# Editing a minibinder against threonylcarbamoyl-AMP synthase

The target was threonylcarbamoyl-AMP synthase from *Shewanella woodyi*: MLEQAPAEVKQVIESGGVVAYPTEAVYGLGCDPDNDAAITKLLAIKKRPWEKGLILVASDYQQLLPYIDDSQLTEEQRERVFSKWPGPFTFIMPIKPGISNLLCGSFNSLAVRVSDHPTIQAICQQLGKPLVSTSANHSGEEPAMSHEEILAKFEGEIDALVAGSLGEQRKPSTIIDAISGKILR

The starting binder had 86 residues: LSLPEEMLEAVDEMLRHLAEGNEEGENALFALVREAAKRMRARGYEDVILYLVAAGLSDDPEEIEEALIATRAQLRERLREERAAQ

Here is the predicted structure of the unmutated complex.
């Protein structure tokens, strides 16, 4: 399986493919957030229950507006979010009606991040929409940290590996509730 | 069992499975969380729900443990408040 440039994976993702890509700290797996079959495939690869929910990563806030209910944020809450974004911060947000249960899990909220990672930026800019994000690991294992580990762990299960380098973050993103401002992780 | 007692038993079992490396047992308990989440929201247990959201999003056992311990602390506080109100 050959590495593809970030701008080249749009067709794979739009066709319902699952891709591996570098993020701020570890390699992630992603797919089209609007394609339940793609999300189901990703969950099956990880043996992850849908009840846990998933993260969406985006290149800018506008890409998230079809998924999150921005009208439930006060100006102060929104300013807090923008003081952190773009960056390695994941916010729990209220959702618009009709959002897939596969994204939200057992909950009535959605975890989202506007990332400053160049690979994520490039993919999402080409797509014009967010990408599903979860760590690139099988159940109970450490996430993949290199191209070679992705091939060793996921060859035959995923549809593409996106070229790029891990970011400088060495800890998982901070998770903050957008409404209360409570830091959860 | 009351709602906080039911959830405490589920969280304690999740912590045992996590310590034993039994991901299937841990994951099965997240299915139970879905049914309980409606009851928790109706009673104003949003902070418990938030820590469970954080636990579900993590793939790191240490982070999952920390989130579940926080969930347990919130549930114990709710149980104390309910018993004091009787």
């Amino acid at each position: 399986m050959l590495e593809q440039a970030p701008a080249e994976v749009k067709q794979v993702i739009e066709s319902g493919g699952v891709v591996a890509y570098p993020t701020e700290a570890v390699y992630g797996l992603g797919c089209d957030p609007d394609n339940d079959a793609a999300i189901t495939k990703l969950l099956a690869i990880k043996k992850r229950p849908w009840e846990k929910g998933l993260i969406l990563v985006a290149s800018d806030y506008q890409q998230l507006l079809p998924y999150i209910d921005d009208s439930q944020l006060t100006e102060e809450q929104r300013e807090r979010v923008f003081s952190k974004w773009p960056g390695p911060f994941t916010f729990i947000m209220p959702i618009k009606p009709g959002i897939s249960n596969l994204l939200c899990g057992s909950f009535n909220s959605l975890a989202v991040r506007v990332s400053d990672h160049p690979t994520i930026q490039a993919i999402c800019q080409q797509l014009g929409k967010p990408l599903v994000s979860t760590s690139a690991n099988h159940s109970g294992e450490e996430p993949a940290m290199s191209h070679e580990e992705i091939l060793a762990k996921f060859e035959g299960e995923i549809d593409a590996l996106v070229a790029g380098s891990l970011g400088e973050q060495r800890k998982p993103s901070t998770i903050i509730d957008a409404i209360s401002g409570k830091i959860l992780r | 069992l009351s709602l906080p007692e039911e959830m405490l038993e589920a969280v304690d079992e999740m912590l045992r499975h996590l310590a034993e490396g039994n991901e299937e047992g841990e994951n099965a308990l997240f299915a139970l969380v879905r049914e309980a989440a409606k009851r928790m929201r109706a009673r104003g247990y949003e902070d418990v729900i938030l820590y469970l959201v954080a636990a579900g999003l993590s793939d790191d056992p240490e982070e999952i443990e920390e989130a579940l311990i926080a969930t347990r602390a919130q549930l114990r506080e709710r149980l104390r408040e309910e018993r004091a109100a009787q």

The binder's helix 2 lay along the target's Pro49, Trp50, Lys52 and the loop around Phe107. Helix 3 covered a hydrophobic surface that included the target's Leu54, Ile92, Ile175 and Leu184. Just beyond it, binder Asp59 paired with the target's Lys46 and Arg48.

All structures and binding outcomes here were computed, not measured.

## 1. N27E and R34Y

Binder Asn27 touched the target's Pro49 and hydrogen-bonded to Lys52, while binder Arg34 rested on Trp50 and Ser106. Replacing both weakened predicted binding, so the starting design remained the baseline, the best so far.

Tyr34 kept the arginine's partners, but Glu27 lost the hydrogen bond, and binder Glu23 let go of the target's Ser139 and Gly140. Either edit could have been responsible.

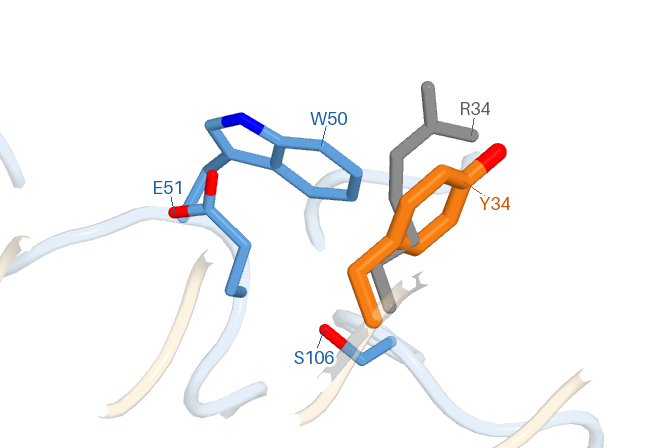
R34Y, with the old side chain gray, the new one orange, and target Trp50, Glu51 and Ser106 blue. In every panel, a dashed line is a polar contact in that particular model; some don't hold up in repeat predictions, and the text doesn't count them.

## 2. E23Q

Binder Glu23, in helix 2, hydrogen-bonded to the target's Ser139 and the backbone of Gly140. With glutamine, predicted binding was stronger, and this variant became the baseline.

Gln23 only grazed those residues and Lys52, so the contacts did not explain the gain. Perhaps a neutral amide was easier to shield from water than a charge.

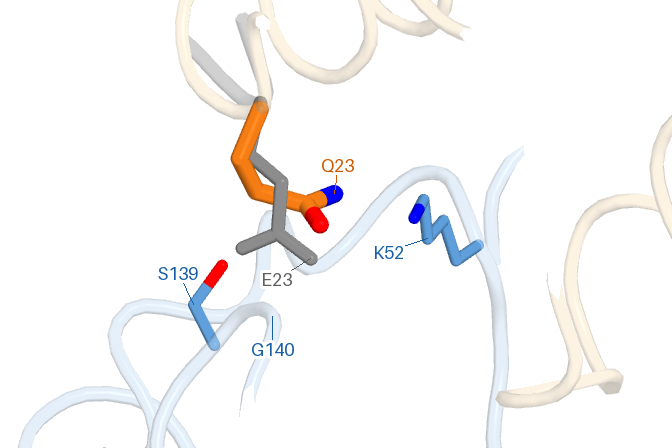
E23Q beside target Lys52, Ser139 and Gly140.

## 3. R41Q and L50V

Binder Arg41 brushed the target's Asn108, and binder Leu50, in helix 3, sat against Asp177 and Leu184. The pair strengthened predicted binding, and both edits were kept.

Val50 held the same partners. Gln41 settled against the target's Phe107 and hydrogen-bonded to the Asn108 backbone, while binder Ala37 and Lys38 also reached that loop. A closer fit there may have helped, though neither edit was tested alone.

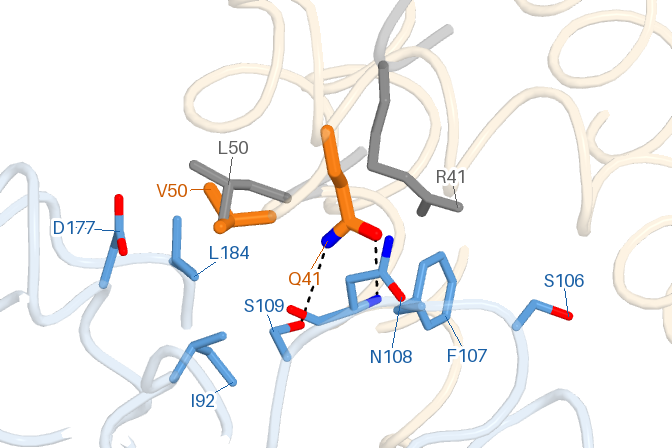
R41Q and L50V with target Phe107, Asn108, Asp177 and Leu184.

## 4. R34M and Q41Y

Binder Arg34 leaned on the target's Trp50 and Ser106, and binder Gln41 held Phe107 and Asn108. Predicted binding became far weaker, and both edits were dropped.

Met34 traded Trp50 for Phe107, and Tyr41 found no stable partner. Helix 2 probably lost support at both positions.

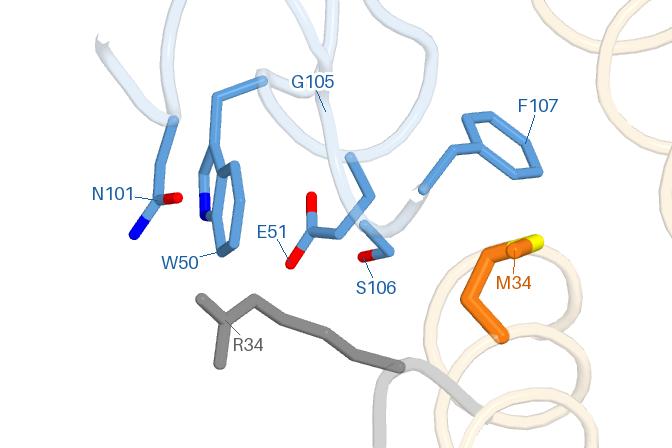
R34M among target Trp50, Ser106 and Phe107.

## 5. Q23Y

In the current baseline, binder Gln23 hydrogen-bonded to the target's Ser139. Tyrosine left predicted binding about the same, so glutamine stayed.

Tyr23 lay against the target's Gly140 instead, suggesting that another long, neutral side chain could serve here.

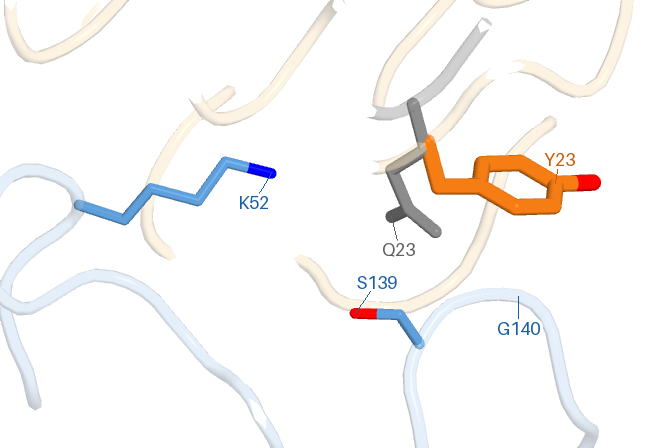
Q23Y near target Lys52, Ser139 and Gly140.

## 6. S58Q and E63H

Binder Ser58, in a loop, skimmed the target's Arg185, with which Glu63 of binder helix 4 formed a salt bridge. Little changed in predicted binding, and the baseline stood.

Gln58 hydrogen-bonded to Arg185, while His63 met the target's Pro172. The new bond may have offset the lost salt bridge.

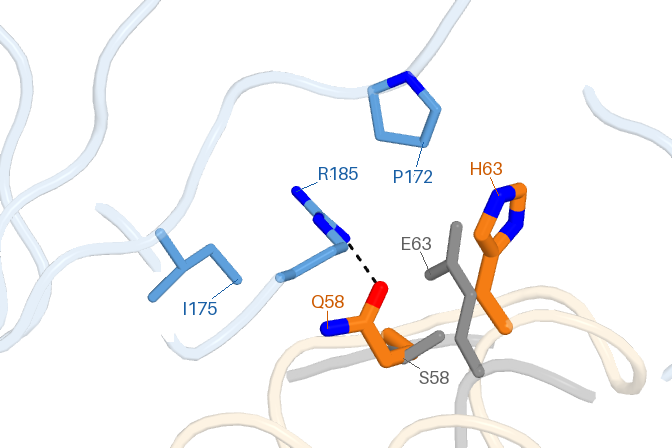
S58Q and E63H with target Pro172, Ile175 and Arg185.

## 7. L57W

Leu57, in binder helix 3, nestled among the target's Leu54, Ala111 and Ile175. Tryptophan made predicted binding far weaker and was discarded.

The variant could not be placed reliably on the target, leaving its contacts unknown. The bulky indole most likely overfilled a space that suited leucine.

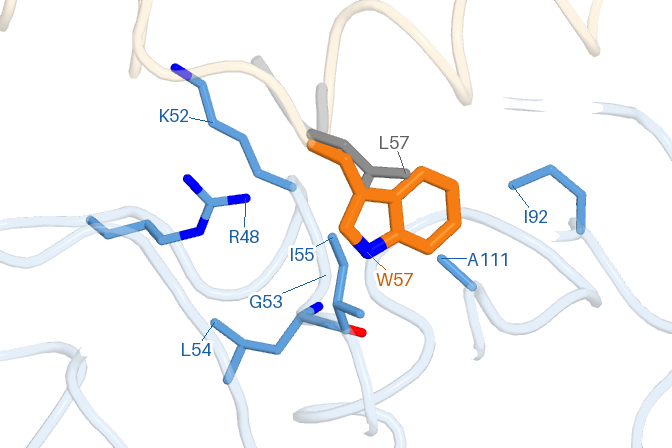
L57W with target Leu54, Ile55, Ile92 and Ala111.

## 8. K38L and Q41N

Binder Lys38 ran along the target's Ser106, Phe107 and Asn108, next to binder Gln41 and its bond to the Asn108 backbone. Predicted binding was essentially unchanged, and neither edit was adopted.

Leu38 still touched Phe107 and Asn108, and Asn41 hydrogen-bonded to Asn108. The shorter amide apparently did a similar job.

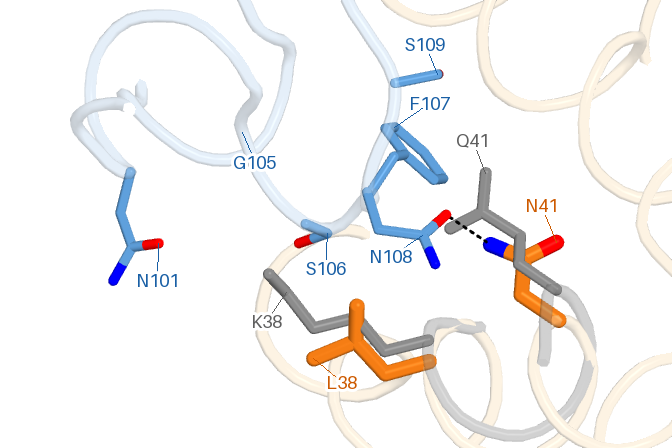
K38L and Q41N along target Ser106, Phe107 and Asn108.

## 9. R34L

This edit changed only binder Arg34, which lay on the target's Trp50 and Ser106. The result was weaker predicted binding, so arginine stayed.

Leu34 met the target's Glu51, Lys52 and Phe107 instead, and binder Glu26 lost its salt bridge to Lys52. Arginine's length and polar tip may have helped keep helix 2 in position.

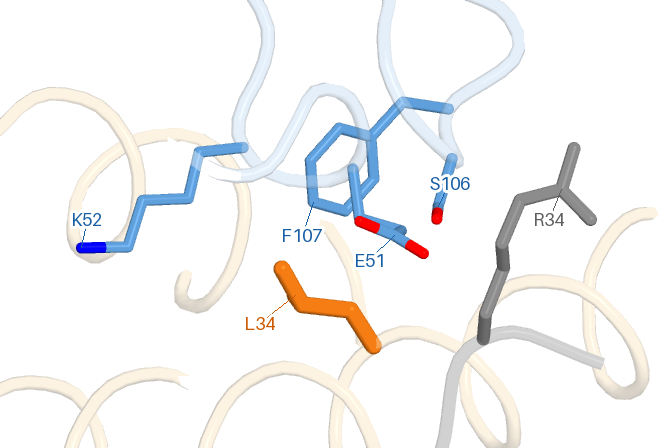
R34L near target Glu51, Lys52, Ser106 and Phe107, with the old binder laid onto the new pose.

## 10. L8M and V53H

Leu8, in binder helix 1, had no lasting target contact, whereas Val53 in helix 3 touched the target's Ile92 and Phe107. Predicted binding came out stronger, and both edits entered the baseline.

His53 kept those partners, reached the target's Leu110 and hydrogen-bonded to Ser109. A ring that can both pack and bond suits such a partly polar patch. Met8 stayed off the interface, making histidine the likelier cause, though the edits were not separated.

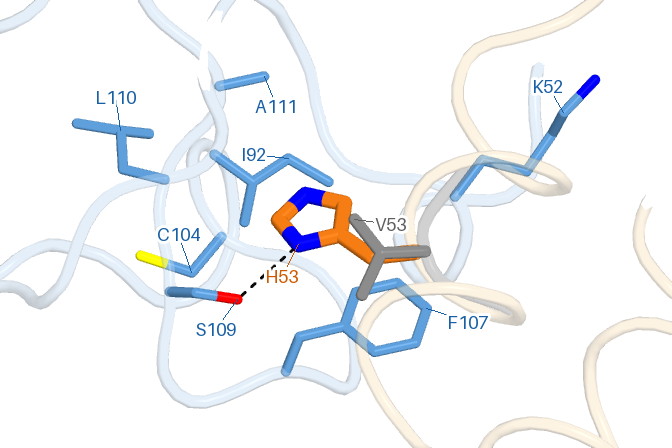
V53H among target Ile92, Phe107, Ser109 and Leu110.

## 11. A67L

Ala67, in binder helix 4, made no consistent contact with the target. Leucine gave slightly stronger predicted binding and was carried forward.

Leu67 just reached the target's Leu184. It may have extended the hydrophobic interface, but so light a touch is thin evidence.

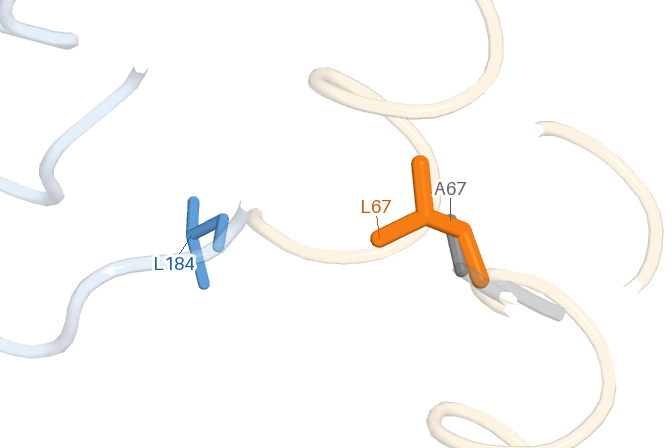
A67L beside target Leu184.

## 12. R34H and V50I

Binder Arg34 now touched the target's Trp50, Glu51 and Ser106, and binder Val50 met Asp177 and Leu184. Together the edits weakened predicted binding and were set aside.

Locally, both looked favorable: His34 added a hydrogen bond to Ser106, and Ile50 reached the target's Ile92. The cost may have lain elsewhere, as binder Gln23 and Glu26 lost their bonds to the target's Lys47 and Lys52, respectively.

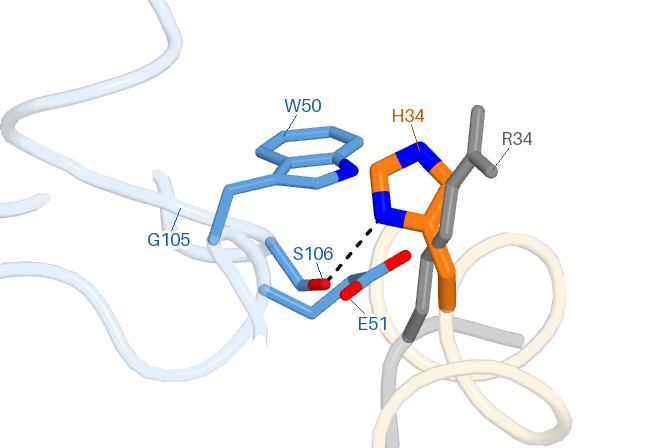
R34H against target Trp50, Glu51 and Ser106.

## 13. Q23T

Binder Gln23 bridged the target's Lys47 backbone and Ser139 through hydrogen bonds. Predicted binding was weaker with threonine, and the baseline held.

Thr23 scarcely reached Ser139, and binder Glu26 lost its salt bridge. Since tyrosine had been tolerated, threonine was probably too short.

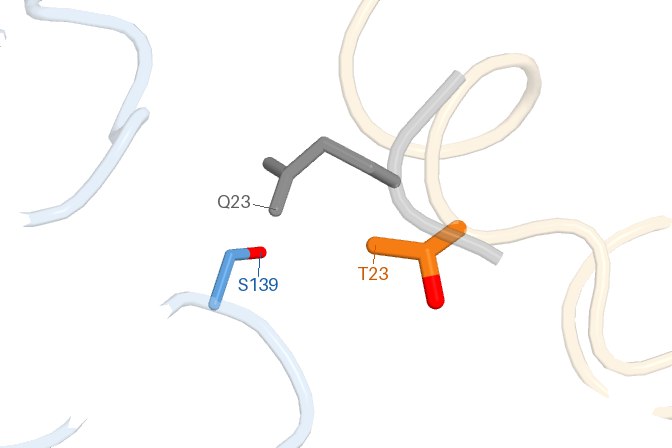
Q23T near target Ser139, with the old binder laid onto the new pose.

## 14. R34H and H53I

Binder Arg34 contacted the target's Trp50, Glu51 and Ser106, while binder His53 spanned Ile92, Phe107, Ser109 and Leu110. This variant had weaker predicted binding and was not kept.

Ile53, like the earlier valine, touched only Ile92 and Phe107. His34 came with the same losses as in variant 12, so both edits may have contributed.

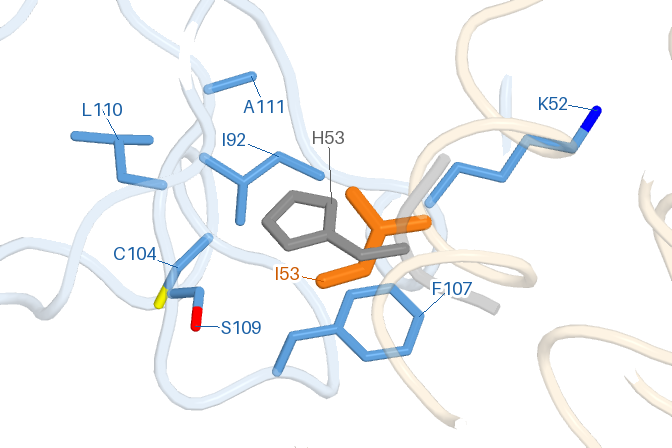
H53I among target Ile92, Phe107, Ser109 and Leu110.

## 15. E26W and Y51L

Binder Glu26 touched the target's Pro49 and paired with Lys52, and binder Tyr51 rested on Leu184. Predicted binding weakened, leaving the baseline in place.

Leu51 still reached Leu184, but Trp26 had no settled partner. The lost salt bridge was a plausible cause, although E26W was not tested alone.

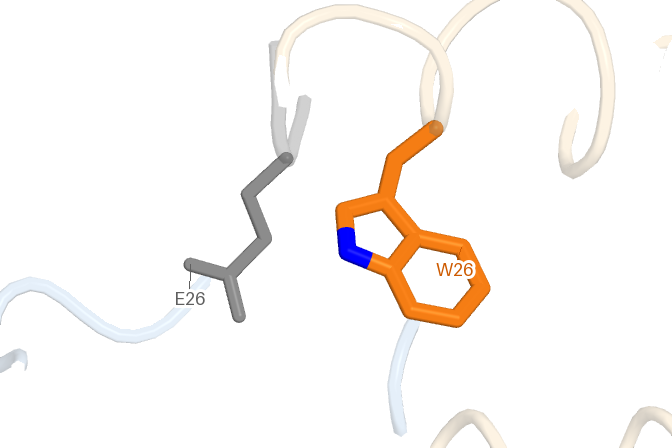
E26W, with the old binder laid onto the new pose and no target residue close enough to draw.

## 16. Y51F

This edit removed the hydroxyl from binder Tyr51, which lay against the target's Leu184. Predicted binding held about level, and tyrosine was retained.

Phe51 touched the target's Lys182 and Leu184, suggesting that the hydroxyl added little.

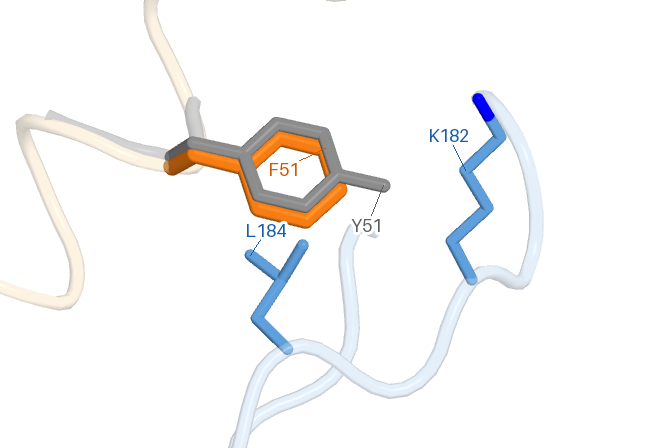
Y51F beside target Lys182 and Leu184.

## The best design

Variant 11 ranked highest, with far stronger predicted binding than the start. It carried L8M, E23Q, R41Q, L50V, V53H and A67L.

Its sequence was: LSLPEEMMEAVDEMLRHLAEGNQEGENALFALVREAAKRMQARGYEDVIVYLHAAGLSDDPEEIEELLIATRAQLRERLREERAAQ

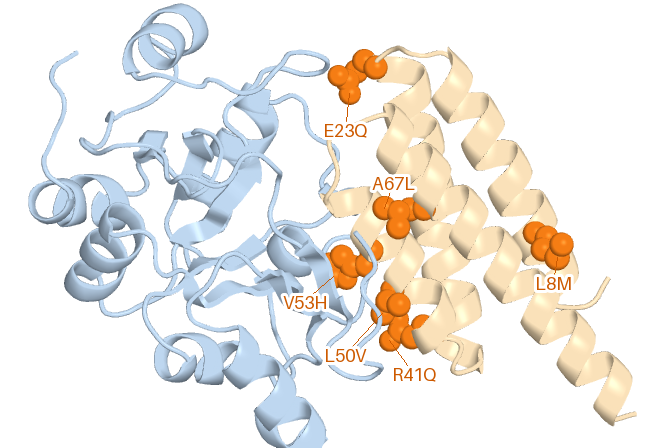
The final complex, with the target pale blue, the binder pale orange and side chains that differ from the start as orange spheres.

## What this target wants

On binder helix 3, the predictions favored a closely fitted, mostly hydrophobic face: leucine at 57, nonpolar side chains at 50 and a ring at 51 against the target's Leu184, and histidine at 53 to pack while bonding to the target's Ser109. Nearby, binder Asp59 faced the target's Lys46, Arg48 and Lys52, though it was never edited.

On helix 2, they favored polar side chains with reach: a long, neutral residue at 23, glutamate at 26 for the target's Lys52, arginine at 34 against Trp50, and an amide at 41 for Asn108. The preferences at 26, 41, 50 and 53 rested on paired edits.

The predictions argued against tryptophan at 57, threonine at 23 and replacing Arg34, since every variant without that arginine had weaker predicted binding, even when it gained local contacts.